# Interface replacements in a minibinder against a bacterial SpoVG family protein

The target is a bacterial SpoVG family protein.

Target sequence: MNITEVHVRMNARGKLRAFASITIDGWFVVRGLKVIEKVTGDLFVAMPTRDDNGRDICHPVHQQGRAYLTERVLAAYETTARGARDRDRQPTEGAQPQADA

Starting minibinder: GALEALRAEVRVILEAFVQADRERSAEHIARSFLNNYVAQTFPGGRVSDDERRVLRDVVRDVLPGVTPAEFDRILDEVIRAQ

Predicted structure:
Amino acid sequence: MNITEVHVRMNARGKLRAFASITIDGWFVVRGLKVIEKVTGDLFVAMPTRDDNGRDICHPVHQQGRAYLTERVLAAYETTARGARDRDRQPTEGAQPQADA
Amino acid sequence: GALEALRAEVRVILEAFVQADRERSAEHIARSFLNNYVAQTFPGGRVSDDERRVLRDVVRDVLPGVTPAEFDRILDEVIRAQ
Repeated sequence: MNITEVHVRMNARGKLRAFASITIDGWFVVRGLKVIEKVTGDLFVAMPTRDDNGRDICHPVHQQGRAYLTERVLAAYETTARGARDRDRQPTEGAQPQADA
Repeated sequence: GALEALRAEVRVILEAFVQADRERSAEHIARSFLNNYVAQTFPGGRVSDDERRVLRDVVRDVLPGVTPAEFDRILDEVIRAQ
């Protein structure tokens, strides 16, 4: 199983830093992941849950799979965050948070 | 110590879930948070009594619509699913 694509949509402010989606093997998309900054500055990746009750839609079933997914999402987040910081030297901002990244 | 660090971490992460899901019920937000947090923080769903108490306290502070009994029921469900 390979994550073949990660899309990251930056959140404006606060510890909820971004939403993400992943594409698995080029065939299957998972949306609604969250990237959250902890007090330490480390990042936490949350899997999507159902809108009606908060139960998991999907999640990694073992630690190695979770580490792989987390690493891929955080790498894409860092690339996106660096690009956003560079564009912020151009004085326009205004993203609003959305859950469907 | 370790429990103080857990309390601070849980509060920040839980508040981010509230920001993301502000239109959802307190029970939904608590379940969504606990599913994600327990899976990544407590191997095998092993949560000590002291850790449970910290989680319960922070959830009560941030999500007052979740009673301690509801919290314990949700956490037990989350642990069983691990």

All structures and binding effects described here are computed rather than measured, and may be mistaken.

## A8R/S32I

Versus the starting design, the A8R/S32I variant is probably a far weaker binder. Binder A8, in helix 1, originally grazes target V39, while binder S32, in helix 2, packs against and hydrogen-bonds to target T49. Isoleucine cannot make that side-chain bond and may crowd the site, but the variant has no reliable pose in which to check this.

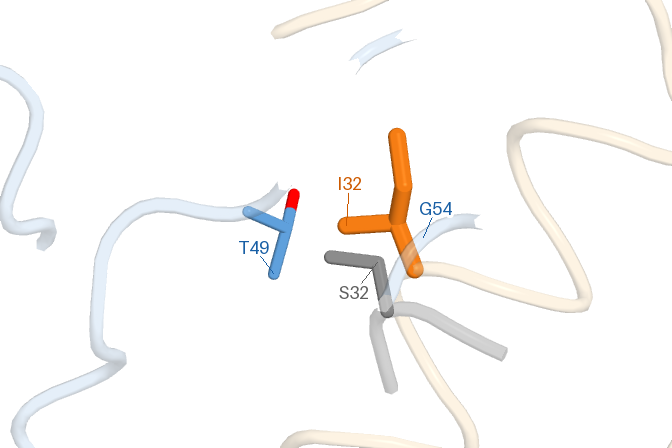
Binder S32I beside target T49 and G54, with the old side chain in gray, the new one in orange and target residues in blue. Only one of the repeated predictions is pictured each time, with dashes for its possible hydrogen bonds; some don't hold up in repeat predictions, and the text doesn't count them.

## Q19M/Q40R

Q19M/Q40R is predicted to weaken binding greatly. Binder Q19 normally hydrogen-bonds to the backbone of target R13 and rests on L16. Binder Q40 bonds to the backbone of target V45 and lies against F44 and R66. The variant's placement is uncertain, although methionine lacks the bonding amide and arginine could be repelled by target R66.

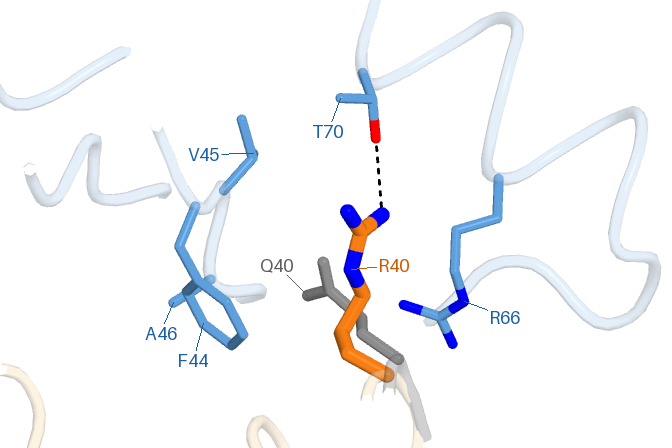
Binder Q40R with target F44, V45 and R66.

## V12L/Q19P

The V12L/Q19P variant is expected to bind much less tightly than the running best. Binder V12 lies against target K15 and V39, and binder Q19 engages target R13 and L16. No dependable complex emerges for the variant. Proline removes the glutamine amide and may also distort helix 1, so leucine cannot be judged separately.

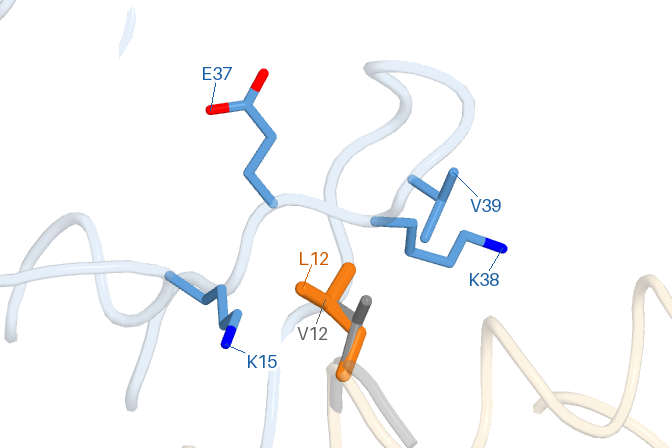
Binder V12L with target K15, K38 and V39.

## R31N/N36F

Predicted binding after R31N/N36F is worse than that of the running best. Binder R31 contacts the target loop from N53 to R55, while binder N36 fits against target F44, A46 and M47 and bonds to the M47 backbone. The new contacts are unresolved, but phenylalanine cannot keep that bond and may be too large here.

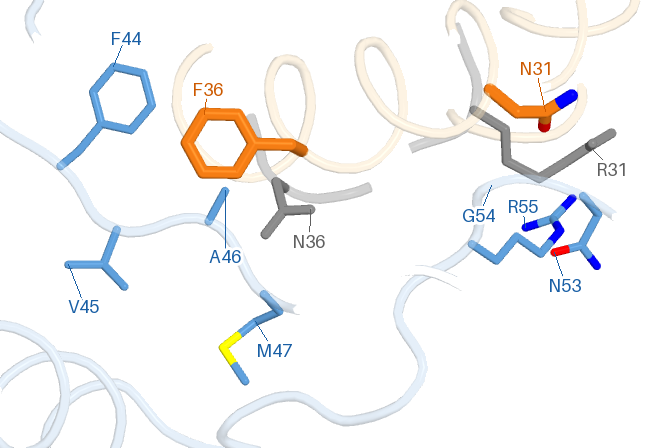
Binder R31N/N36F with target F44 to M47 and N53 to R55.

## F17Y/R24Y

Versus the running best, F17Y/R24Y is probably much the weaker binder. Binder F17 covers the hydrophobic target strand residues I36, F44 and A46, and binder loop residue R24 forms a salt bridge with target D51. Burying a hydroxyl or losing the charge pair could explain the result, though the variant lacks a trustworthy pose. The starting design remains the running best.

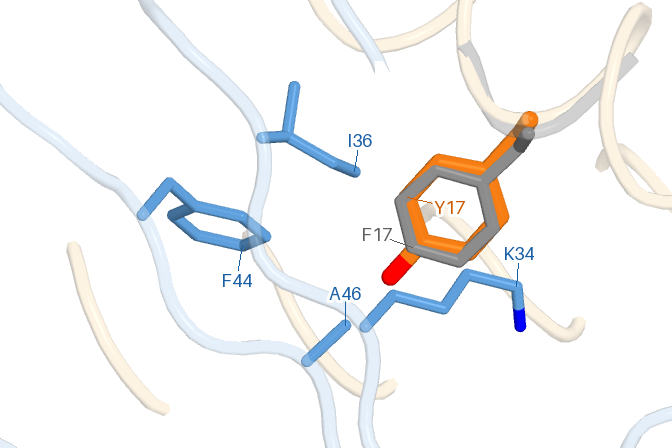
Binder F17Y with target I36, F44 and A46.

## V12K/R24K

V12K/R24K strengthens modelled binding and is carried forward. Binder K12 keeps the contact with target K15, trades V39 for K38 and hydrogen-bonds to the E37 backbone. Binder K24 retains the salt bridge with target D51 but not the backbone bond. Binder E15 also gains a salt bridge with target K15. The new polar contacts along helix 1 may supply the gain, although neither replacement is tested alone.

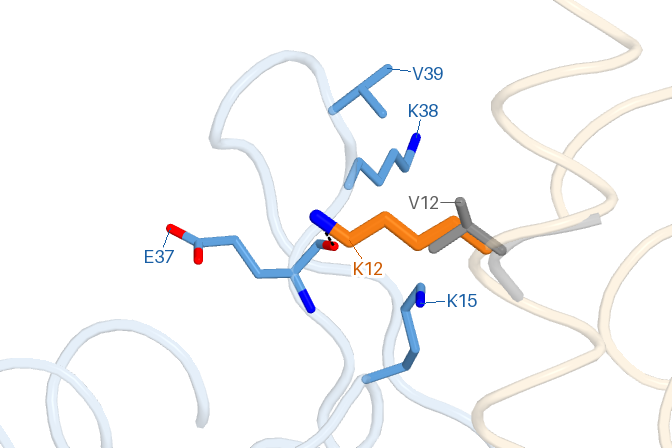
Binder V12K with target K15, E37, K38 and V39.

## R31Q/N35S

The R31Q/N35S variant is predicted to bind far more tightly and becomes the running best. Binder Q31 gives up arginine's bond to the target N53 backbone and lies against G54 and R55 without a competing positive charge. Binder S35 loses asparagine's bond to the target G54 backbone and only skims the loop, while binder K24 gains a bond to the target D51 backbone. Reduced repulsion and a smaller side chain may let helix 2 settle more comfortably.

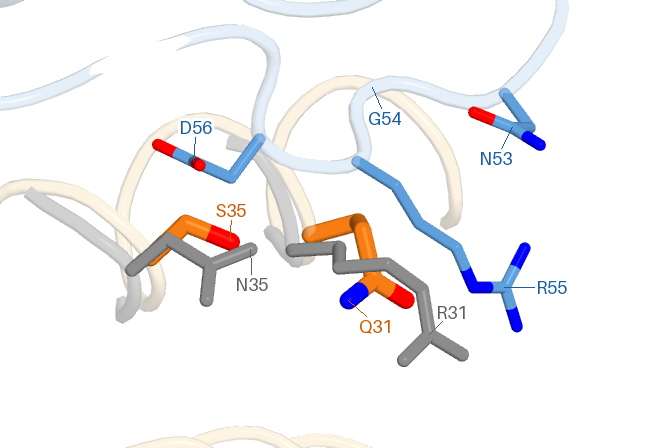
Binder R31Q/N35S with target N53, G54, R55 and D56.

## Q19E/A20S

Computed binding after Q19E/A20S is on par with that of the running best, and the pair is not kept. In the running best, binder Q19 bonds to the backbone of target R13, K15 and L16, and E19 preserves the K15 and L16 bonds. Binder S20 touches target K34 as alanine does. Similar side-chain shapes probably explain the tolerance.

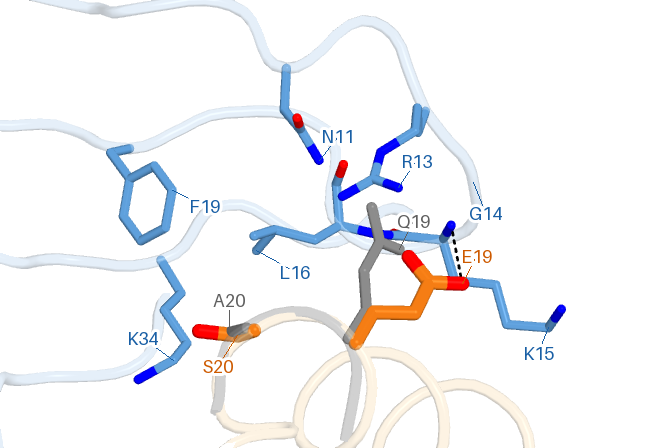
Binder Q19E/A20S with target R13 to L16 and K34.

## E9D/K12T

Versus the running best, E9D/K12T is probably the stronger binder, and both replacements are carried forward. The shorter binder D9 loses the salt bridge with target K38. Binder T12 loses the bond to the target E37 backbone but packs against V39 as well as K15 and K38. The salt bridge from binder E15 to target K15 also disappears. Compact threonine may fit this surface well, but the contacts do not clearly explain the gain.

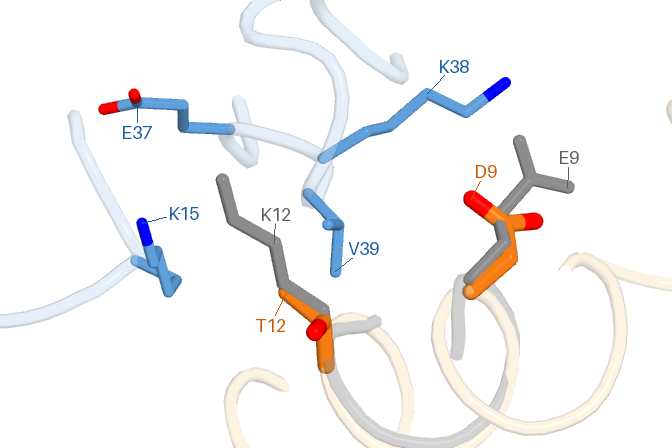
Binder E9D/K12T with target K15, E37, K38 and V39.

## A8E/F17L

A8E/F17L sharply weakens predicted binding. Binder position 8 only brushes target V39, whether alanine or glutamate. Binder L17 keeps phenylalanine's contact with target I36 but no longer reaches A46, and binder Q19 loses its hold on target R13 and L16. Leucine plausibly underfills the hydrophobic patch, though the added charge may contribute.

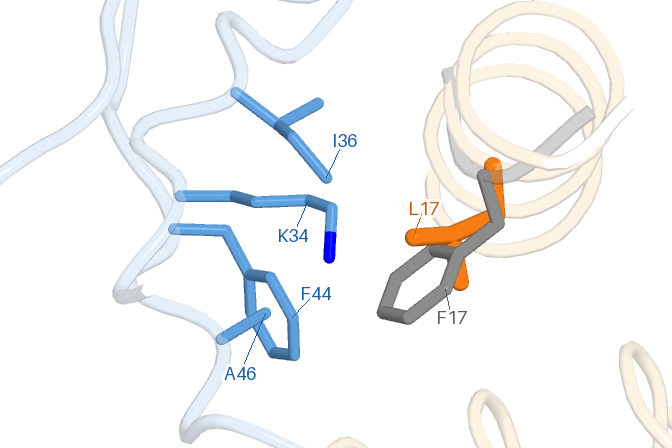
Binder F17L with target I36, F44 and A46.

## D9N/Q19F

The D9N/Q19F variant is expected to bind far less tightly than the running best. Binder position 9 stays at the margin near target K38. Binder F19 rests on target G14 and K15, giving up glutamine's R13 backbone bond and L16 contact. Binder I13 and A16 also part from target I36 and L16, respectively, suggesting that helix 1 is displaced.

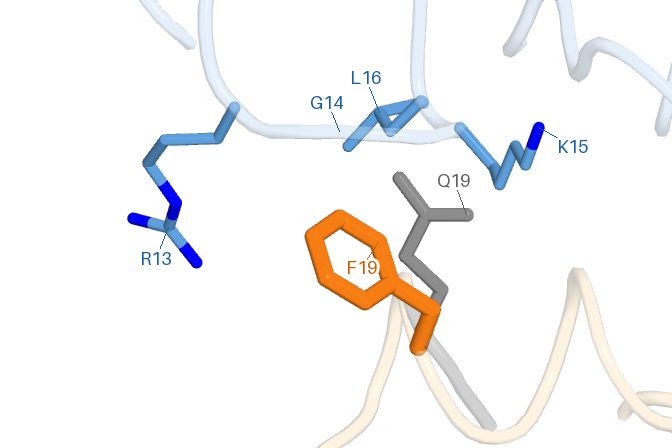
Binder Q19F with target R13 to L16, the old binder overlaid on the new pose.

## A16V/K24R

Modelled binding after A16V/K24R is much worse than that of the running best. Binder V16 meets target K15, L16 and I36 as alanine does, and binder R24 keeps the target D51 backbone bond while adding packing. However, binder F17 loses target A46, and binder Q19 loses target R13 and L16. Valine's extra bulk may be wedging helix 1 away.

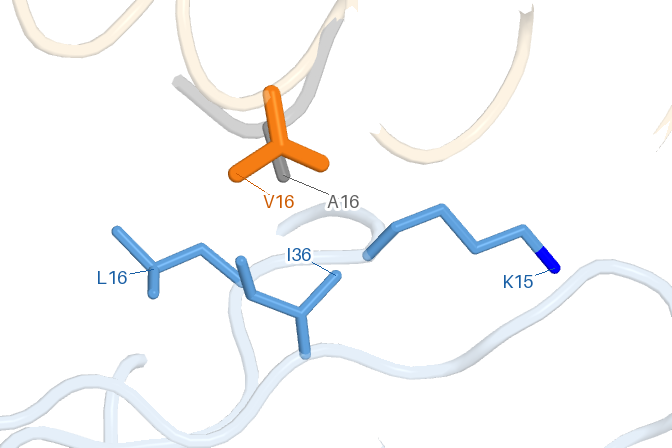
Binder A16V with target K15, L16 and I36.

## I13N/F17Y

Versus the running best, I13N/F17Y is probably a far weaker binder. Binder I13 spans target I36, K38 and F44, whereas N13 reaches only K38. Binder Y17 retains target I36 and A46 and adds F44. Both replacements bring polar groups onto a hydrophobic surface, where the cost of shedding water may go unrepaid.

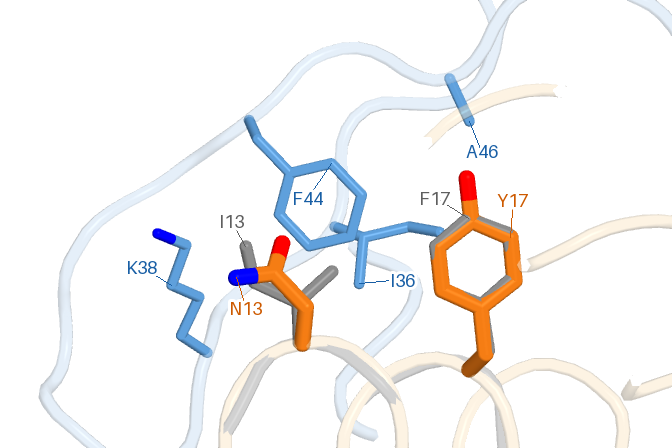
Binder I13N/F17Y with target I36, K38, F44 and A46, the old binder overlaid on the new pose.

## Y37T/A39V

Y37T/A39V, in helix 2, is computed to weaken binding greatly. Binder Y37 leans on target F44, but T37 makes no lasting contact. Binder A39 scarcely reaches target R66, while V39 bonds to it through the backbone and touches target H59. These additions apparently fail to offset the lost aromatic packing.

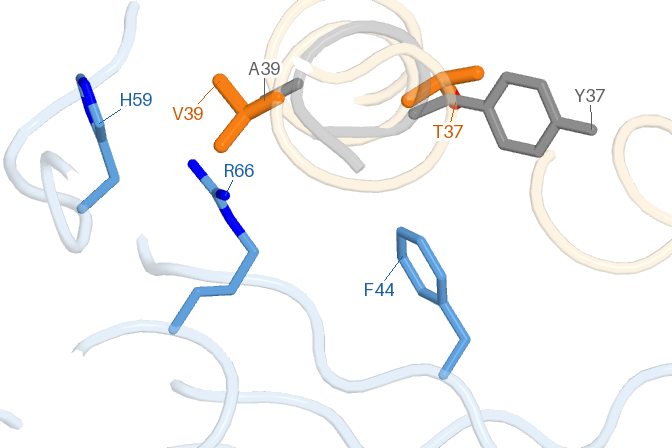
Binder Y37T/A39V with target F44, H59 and R66.

## S35N/N36S

The S35N/N36S variant is predicted to bind much less tightly than the running best. Binder N35 recovers its bond to the target G54 backbone. Binder S36 keeps target F44 but loses A46 and the M47 backbone bond, and binder S32 loses its bonds to target T49 and G54. Serine seems too short at position 36, and restoring N35 may also be unfavorable.

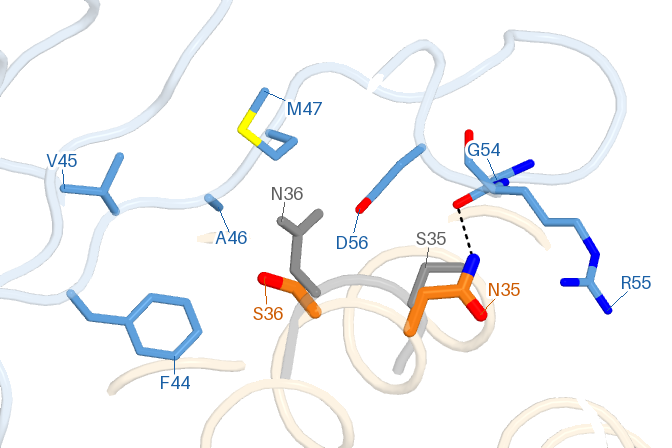
Binder S35N/N36S with target F44, A46, M47 and G54.

## Q40M/R73E

Expected binding after Q40M/R73E is worse than that of the running best. Binder M40 preserves packing with target F44 and R66 but loses glutamine's bond to the V45 backbone. In binder helix 4, R73E removes a positive charge near target R55 without forming a stable contact. The lost hydrogen bond may outweigh any relief of repulsion.

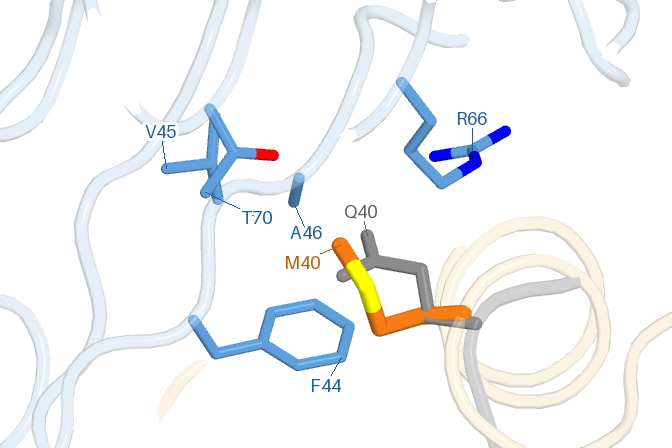
Binder Q40M with target F44, V45 and R66.

## T12I/I13D

Versus the running best, T12I/I13D is probably much the weaker binder. Binder I12 keeps target K38 and V39 and exchanges K15 for T40. Binder D13 gains a salt bridge with target K38 but loses I36, and binder A16 separates from target L16 and I36. The charge pair appears to be a poor substitute for hydrophobic packing.

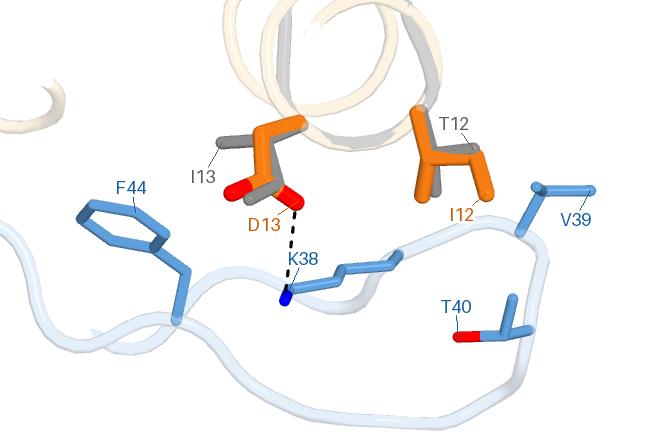
Binder T12I/I13D with target K38, V39, T40 and F44, the old binder overlaid on the new pose.

## A16S/Q19F

A16S/Q19F greatly weakens predicted binding. Binder S16 keeps alanine's contacts with target L16 and I36, loses K15 and adds a bond to the L16 backbone. Binder F19 touches target R13 and L16 but cannot make glutamine's backbone bond. As with D9N/Q19F, phenylalanine is a plausible cause, though serine may also suit its nonpolar neighbors poorly.

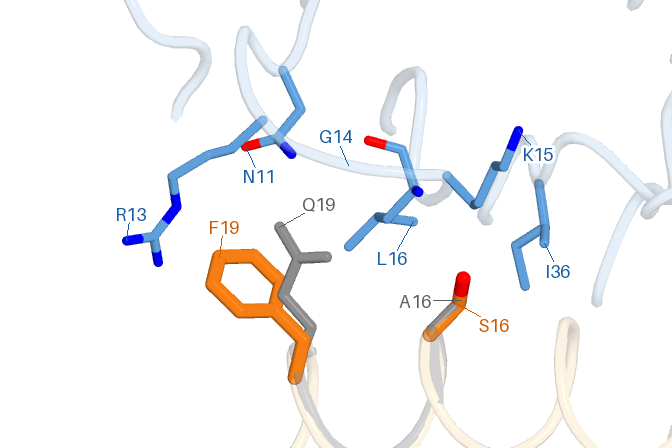
Binder A16S/Q19F with target R13, K15, L16 and I36.

## A20I/E77Q

The A20I/E77Q variant is expected to bind less tightly than the running best. Binder I20 keeps target K34 and reaches L16, which loses its contact with binder A16. In helix 4, binder Q77 still touches target R55 but forfeits the salt bridge. Crowding, the lost charge or both could be responsible.

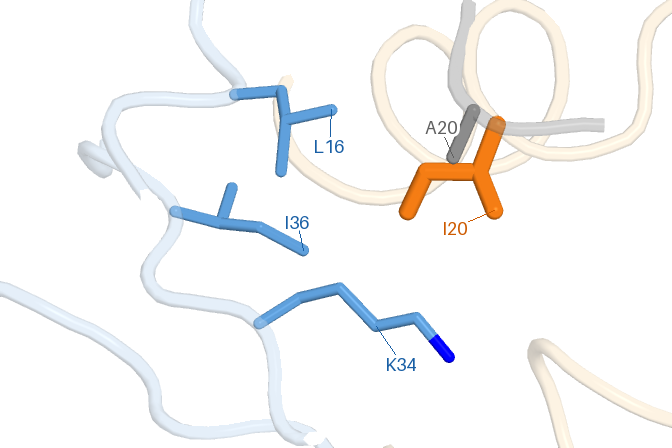
Binder A20I with target L16, K34 and I36.

## E9D/V12T/R24K/R31Q/N35S

The best design overall carries E9D/V12T/R24K/R31Q/N35S. It is predicted to bind far better than the starting design, and its interface is modelled with confidence.

Final sequence: GALEALRADVRTILEAFVQADREKSAEHIAQSFLSNYVAQTFPGGRVSDDERRVLRDVVRDVLPGVTPAEFDRILDEVIRAQ

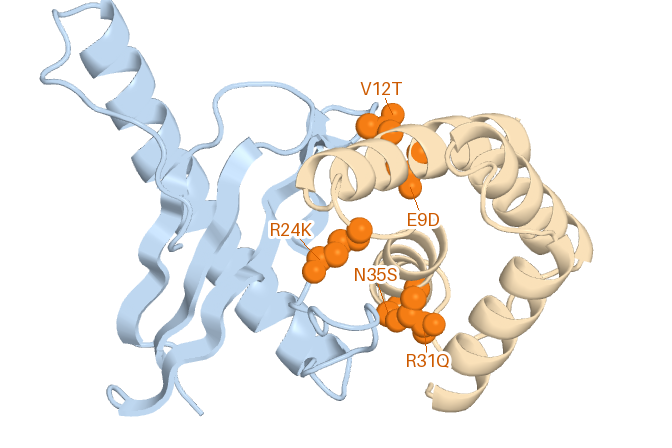
The whole final complex, with the target in pale blue, the binder in pale orange and side chains that differ from the start as orange spheres.

Because the replacements come in pairs, preferences at single positions are inferences. The predictions favor a hydrophobic center, with binder I13 and aromatic F17 and Y37 covering target I36, F44 and A46. Beside it they favor compact binder residues: threonine at 12, alanine at 16, and alanine or serine at 20.

Around this center, they favor polar side chains that reach the target backbone, with binder Q19, N36 and Q40 bonding to target R13, M47 and V45, respectively. Glutamate appears tolerable at binder position 19. Along the target loop from T49 to D56, they favor binder S32 at target T49, binder K24 and H28 near target D51, a small binder S35, and neutral binder Q31 and acidic E77 facing target R55.

The predictions disfavor polar residues at binder position 13, leucine or tyrosine at 17, added bulk at 16 or 32, loss of the ring at 37, and side chains at 19, 36 or 40 that give up hydrogen bonding to the target backbone.